The target is adenosylmethionine decarboxylase from Rhodobacterales: MDQFIPGTHLLIDHRGGKGMTDAALLEKVMRGAAEAAGATVLSAHFHSFPDRAGVTGVLLLAESHISVHTWPEHDYAAFDIFVCGEGTGKKAADYLARALLPDWTQIRAVQRNHFSHPVS

The starting design is an 83-residue helical minibinder: NEEYDQLERLLDRIERILERAEREGESGDEEILREAEKVPNDYARLAALMIAAAAAKGDKELAWRKLRRARARLAELRREAAQ

Backbone model:
């Protein structure tokens, strides 16, 4: 069947973490997460919403991407980590948790180009 | 839910570690991480990482606050799962 497995996509929730309104901190931390995963950053694009609405941002990686969107009014941030390599995405997720210290976090992992339900 | 039960038991152990570490003048962070390695799920490992990071900085109030918040979130998840 499929011989190519490009990687695991991690959908990460943070509640109560640092950096919800701070694009510079988020970029710094996300670059550290990319380094922890062994990924090469090609470019970074971040936007701060001036009315306390939060931050949206993306790191473009040679291997794929890491993204963030925050809702400070809900005390919530969503991160998306897609990197290739076994276990490398987890290293980035761990870095985010250590650096941003959320009150709660969870990870849901989706393996790309892989059959979860082979008949559907 | 077995993941929730695993997290609850780990949080109980972390609480005891923090109490002992305070009595003995230690951070407790390395012991918290060792206990987390025994539990094979991401929720437990991430919760332990956050508590251990606060403990390693010597910020005991932050470490206890993270423990309390993790317990509160667990209670929310259990209530939602029961509906």
């Amino acid at each position: 069947m499929d011989q190519f497995i490009p990687g695991t996509h991690l959908l990460i929730d943070h509640r109560g973490g640092k950096g919800m309104t701070d694009a510079a901190l988020l970029e710094k931390v996300m670059r550290g997460a990319a380094e922890a995963a062994g990924a090469t950053v090609l470019s970074a694009h971040f936007h701060s919403f001036p009315d306390r609405a939060g931050v949206t941002g993306v790191l473009l990686l040679a291997e794929s991407h890491i993204s963030v969107h925050t809702w400070p009014e809900h005390d919530y941030a969503a991160f998306d980590i897609f990197v290739c390599g076994e276990g490398t995405g987890k290293k980035a997720a761990d870095y985010l948790a250590r650096a941003l210290l959320p009150d709660w976090t969870q990870i849901r992992a989706v393996q790309r180009n892989h059959f979860s339900h082979p008949v559907s | 839910n077995e993941e929730y039960d695993q997290l609850e038991r780990l949080l109980d152990r972390i609480e005891r570690i923090l109490e002992r570490a305070e009595r003995e003048g230690e951070s407790g962070d390395e012991e918290i991480l060792r206990e987390a390695e025994k539990v094979p799920n991401d929720y437990a490992r991430l919760a332990a990482l956050m508590i251990a990071a606060a403990a390693a900085k010597g910020d005991k109030e932050l470490a206890w606050r993270k423990l309390r918040r993790a317990r509160a979130r667990l209670a929310e998840l259990r209530r939602e799962a029961a509906q």

The site on the target runs from a helix (K90 to R98) through a loop (L101, P102) into a strand (D103 to I107), and the binder faces it mainly with helices 3 and 4. All structures and binding outcomes here are computed, not measured. Each candidate is made from, and compared with, the best design so far, called the baseline.

## Position 47

What does A47->I do in binder helix 3? Computed binding goes down. A47 has no stable target contact, and with isoleucine the complex cannot be placed reliably, so the contacts leave the loss unexplained.

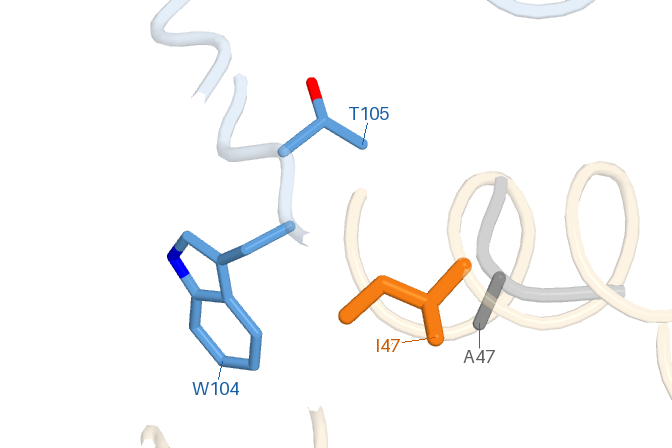
A47->I near target W104 and T105, with the old side chain gray, the new one orange and target residues blue. Each close-up shows one of several predicted models, with close polar atoms joined by dashes; some don't hold up in repeat predictions, and the text doesn't count them.

## Positions 49 and 57

How do L49->R and K57->M fare together in helix 3? The calculation disfavors them. In the baseline, L49 rests against target D94, and K57 lies near the similarly charged target K18. The candidate has no dependable binding mode, and neither substitution can be blamed alone.

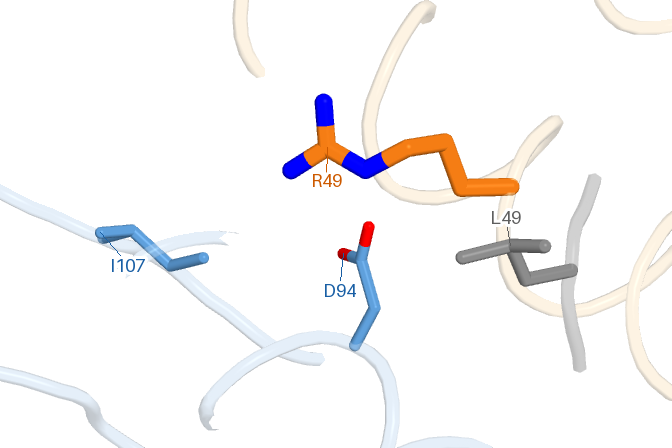
L49->R beside target D94 and I107.

## Position 45

What about R45->Y, in the same helix? A weaker binder is expected. R45 sits near the positive target K90 but forms a salt bridge with target D94. Tyrosine leaves the docking uncertain, suggesting that the bridge outweighs the repulsion.

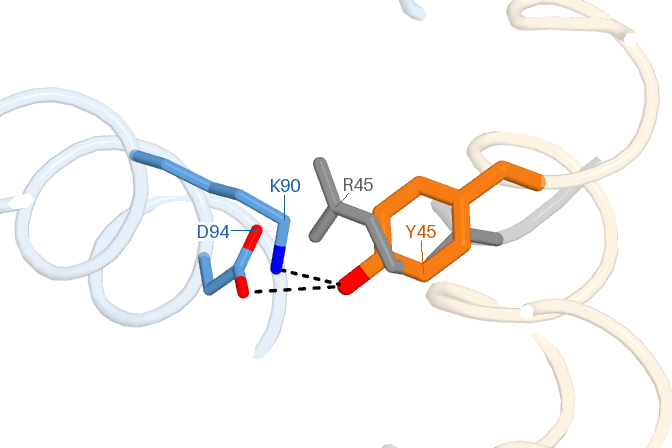
R45->Y with target K90 and D94.

## Position 70

How does helix 4 take A70->Y? The substitution is disfavored by the calculation. A70 makes no lasting target contact, and tyrosine yields no trustworthy complex, possibly because its ring lacks room.

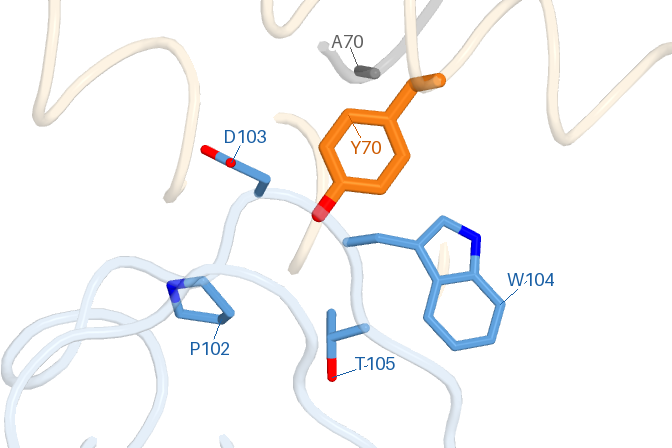
A70->Y near target P102 through T105.

## Positions 9 and 75

What follows from R9->E in helix 1 with A75->E in helix 4? Computed binding is about level, and the start remains the baseline. Neither position steadily touches the target before or after, which may explain why the added negative charge is tolerated.

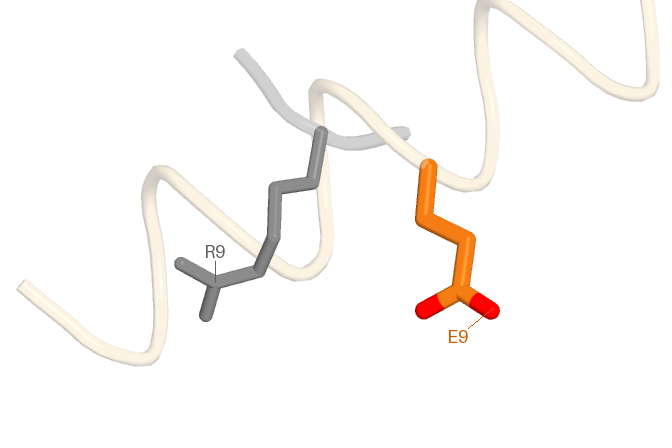
R9->E, with no target residue close enough to draw.

## Positions 33 and 43

And L33->E in helix 2 with Y43->Q in helix 3? Computed binding goes up sharply, and both substitutions enter the baseline. L33 has no regular partner, whereas E33 forms a salt bridge with target R98. Y43 lies against target W104 and Q106 and hydrogen-bonds to the latter; Q43 stays against Q106 and hydrogen-bonds to the backbone of target I107. Either new polar contact could contribute.

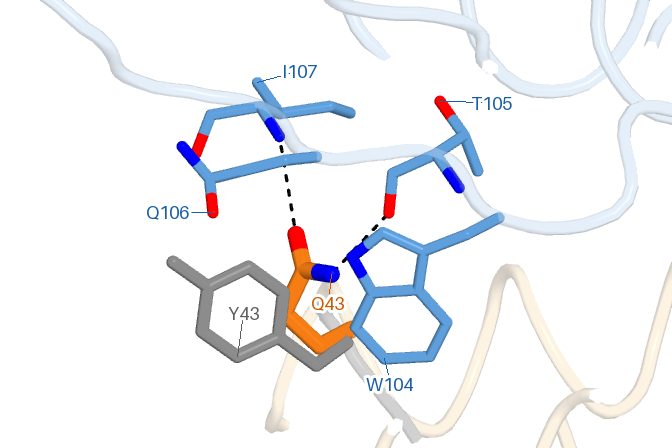
Y43->Q along target W104 through I107.

## Position 43

Does shortening the amide with Q43->N matter? It does: this candidate is expected to bind more weakly. Asparagine keeps both the packing against target Q106 and the bond to the I107 backbone, so local contacts do not explain the decline. Elsewhere, binder M50 loses touch with target L101.

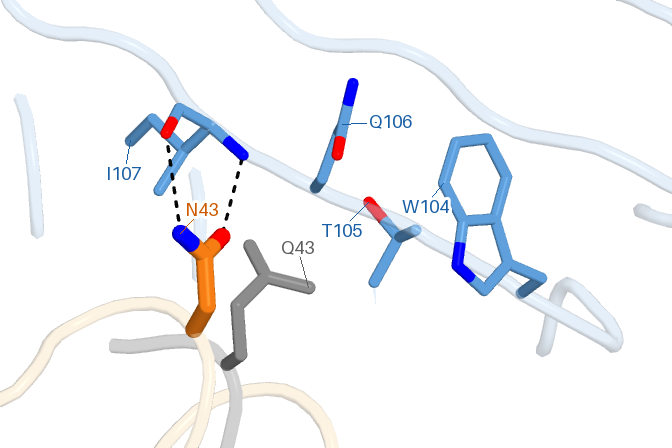
Q43->N along target W104 through I107.

## Position 62

Where does L62->G in helix 4 lead? To lower computed binding. L62 only grazes target L101, but with glycine that contact disappears, as do those of binder L7 with target W104 and binder M50 with L101. Flexible glycine may loosen the fold that supports the interface.

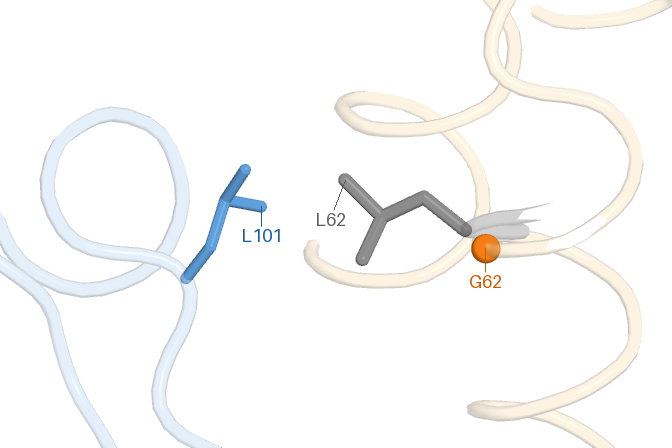
L62->G near target L101.

## Position 53

What is the effect of A53->L in helix 3? The calculation strongly disfavors it. A53 nestles against target R98, while leucine gives no credible docking. The space there probably suits only a small side chain.

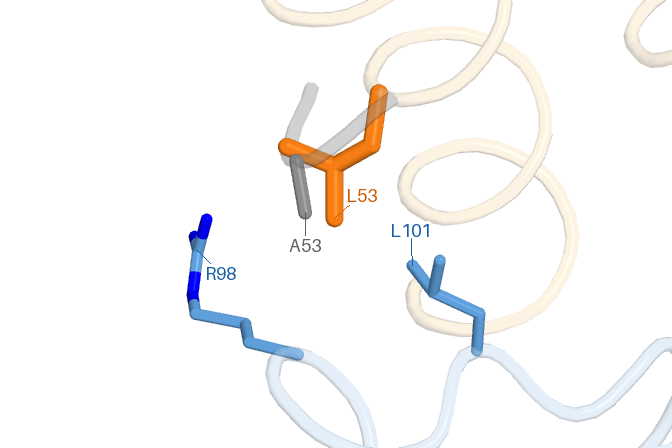
A53->L beside target R98 and L101.

## Positions 66 and 73

What if helix 4 carries K66->R and R73->K? A much weaker binder is expected. In the baseline, K66 leans on target L101, hydrogen-bonds to the L101 and P102 backbone and pairs with D103, while R73 lies against target W104. The candidate keeps both charges yet cannot be docked with confidence, so shape seems to matter at one or both positions.

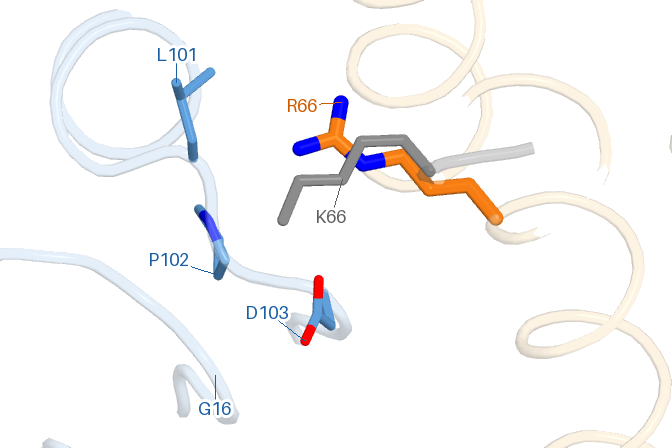
K66->R among target G16, L101, P102 and D103.

## Position 73

How does R73->Y compare? Computed binding hardly moves, and the baseline keeps arginine. Tyrosine retains the contact with target W104 and adds target R15 and D103, so touching more of the target need not improve the prediction.

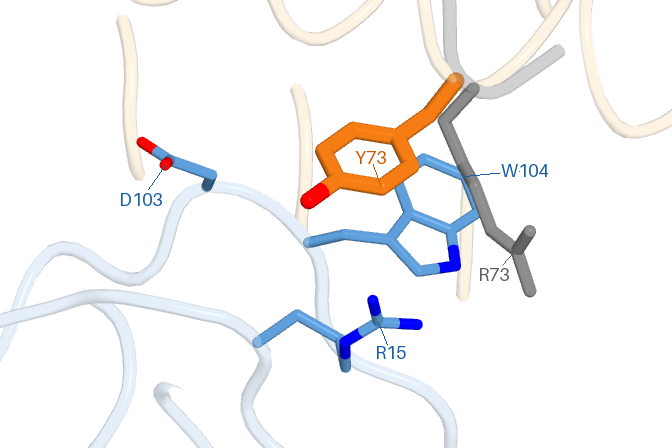
R73->Y with target R15, D103 and W104.

## Position 50

What happens with M50->A in helix 3? It is strongly favored by the calculation and joins the baseline. Methionine touches target A97, L101, P102 and T105; alanine reaches only L101. Binder K66 loses its bond to the target P102 backbone, but binder L46 gains target A93 and binder A47 now meets target W104. Removing methionine may let the helix settle differently against the site.

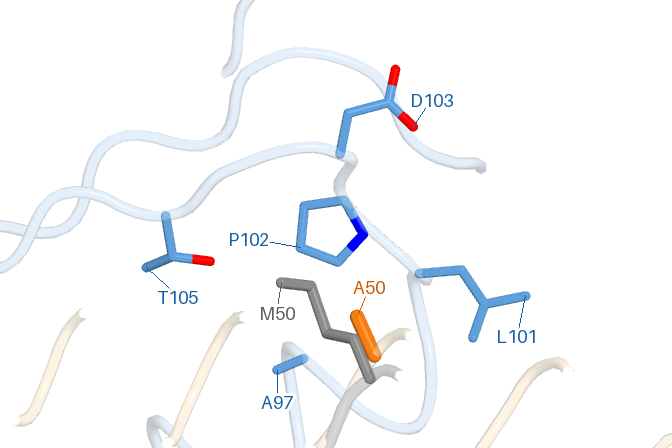
M50->A facing target A97, L101, P102, D103 and T105.

## Position 47 again

What does A47->I do on this baseline? Computed binding goes up, and the substitution is carried forward. Like the alanine it replaces, isoleucine meets target W104, offering the ring a larger nonpolar surface. Binder Q43 leaves W104 and moves its backbone hydrogen bond from target I107 to T105, while binder L46 gains target A97 and binder A50 gains target P102. The same substitution is disfavored in the starting design, so its value apparently depends on the intervening changes, perhaps because they bring position 47 against W104.

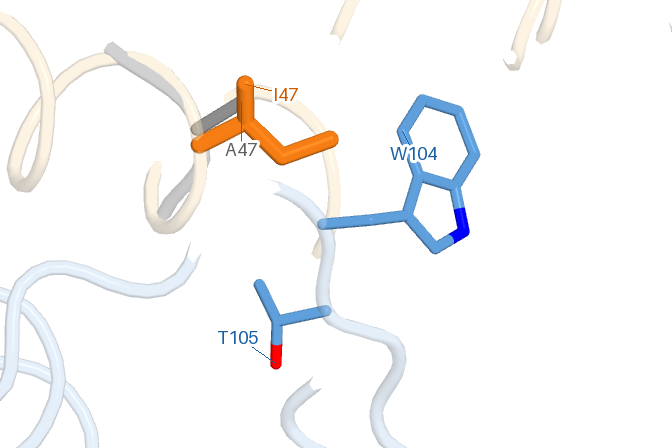
A47->I beside target W104 and T105.

## Glutamate at 50

Which way does A50->E move the prediction? Computed binding falls steeply. A50 sits against the nonpolar target L101 and P102, and glutamate produces no reliable complex. Burying an unpaired charge there is a plausible cost.

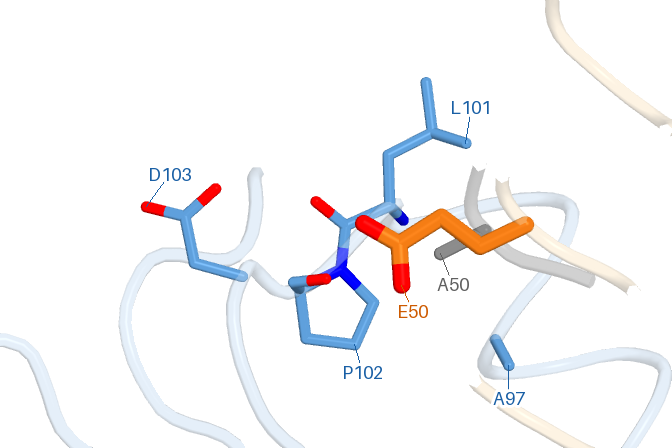
A50->E facing target A97, L101, P102 and D103.

## Glutamate at 66

What comes of K66->E in helix 4? This candidate is heavily disfavored by the calculation. Lysine presses against target L101, hydrogen-bonds to its backbone and forms a salt bridge with D103. Glutamate merely brushes target L101, P102 and D103; it cannot donate that hydrogen bond and is probably repelled by D103.

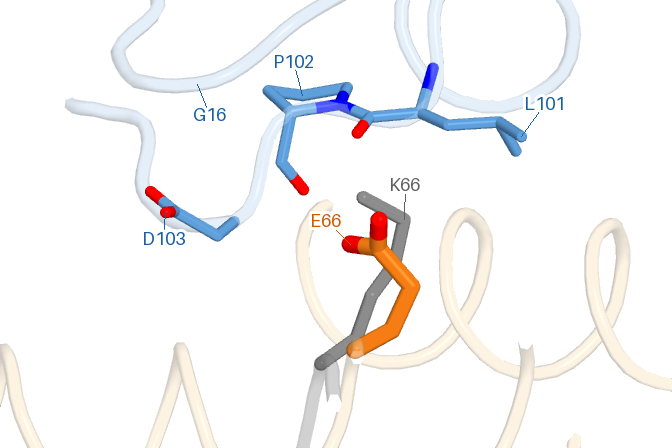
K66->E among target G16, L101, P102 and D103.

## Phenylalanine at 73

Does R73->F make a difference? The calculation has no clear preference, so arginine stays. Phenylalanine preserves the contact with target W104 and adds target R15. As with tyrosine, a flat ring seems able to stand in for arginine's flat guanidinium group.

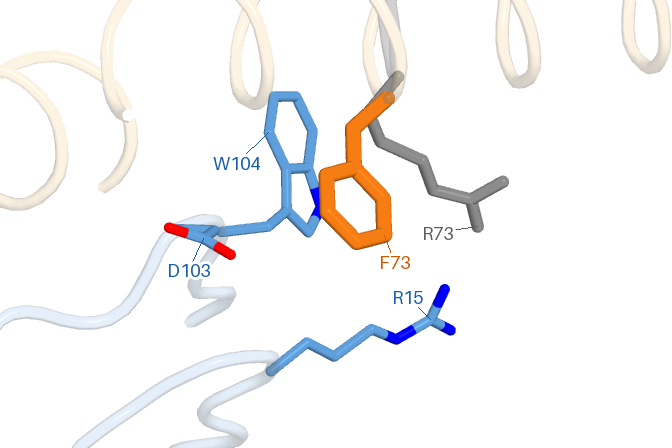
R73->F with target R15, D103 and W104.

## Tyrosine at 50

How does A50->Y fare? Expected binding is essentially unchanged, and alanine remains. Tyrosine extends the contacts from target L101 and P102 to A97 and D103 through T105, hydrogen-bonding to the D103 and W104 backbone. Binder D42 also gains target I107, and binder K66 gains packing and a backbone bond at target P102. These additions may offset the cost of fitting the ring, so size alone does not explain this position.

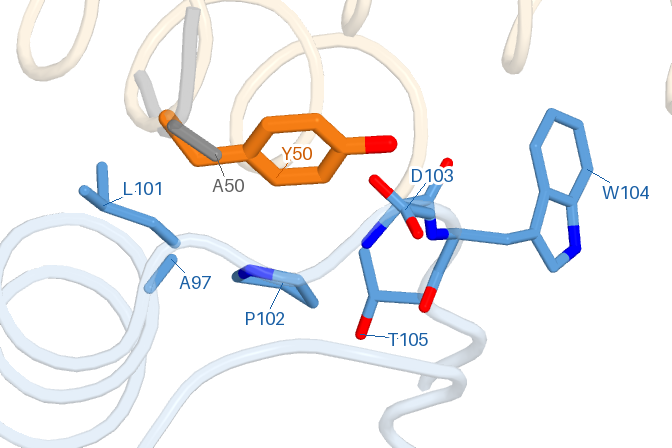
A50->Y facing target A97 and L101 through T105.

## What the target wants

The best design carries L33->E, Y43->Q, A47->I and M50->A, and is predicted to bind far more strongly than the start, with a confidently modelled interface: NEEYDQLERLLDRIERILERAEREGESGDEEIEREAEKVPNDQARLIALAIAAAAAKGDKELAWRKLRRARARLAELRREAAQ

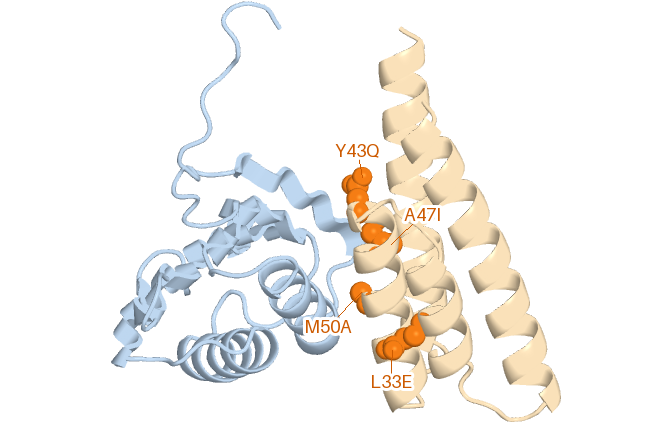
The whole final complex, with the target pale blue, the binder pale orange and side chains that differ from the start as orange spheres.

The predictions favor a nonpolar center on binder helix 3: L46 between the target's helix and strand, L49 and a small A53 against its helix, and I47 against target W104 once the other three substitutions are present. At binder position 50, alanine is preferred to methionine, and tyrosine does about as well as alanine.

Around that center they favor complementary charges, with binder E33, D42 and R45 paired with target R98, K90 and D94, respectively, and binder K66 and R69 with target D103. Glutamine outperforms asparagine at binder position 43, along the target strand, while position 73 accepts arginine, tyrosine or phenylalanine against W104.

On the binder, the calculations argue against glutamate at 50 or 66, added bulk at 53 or 70, tyrosine at 45 and glycine at 62, as well as the paired substitutions L49->R with K57->M and K66->R with R73->K.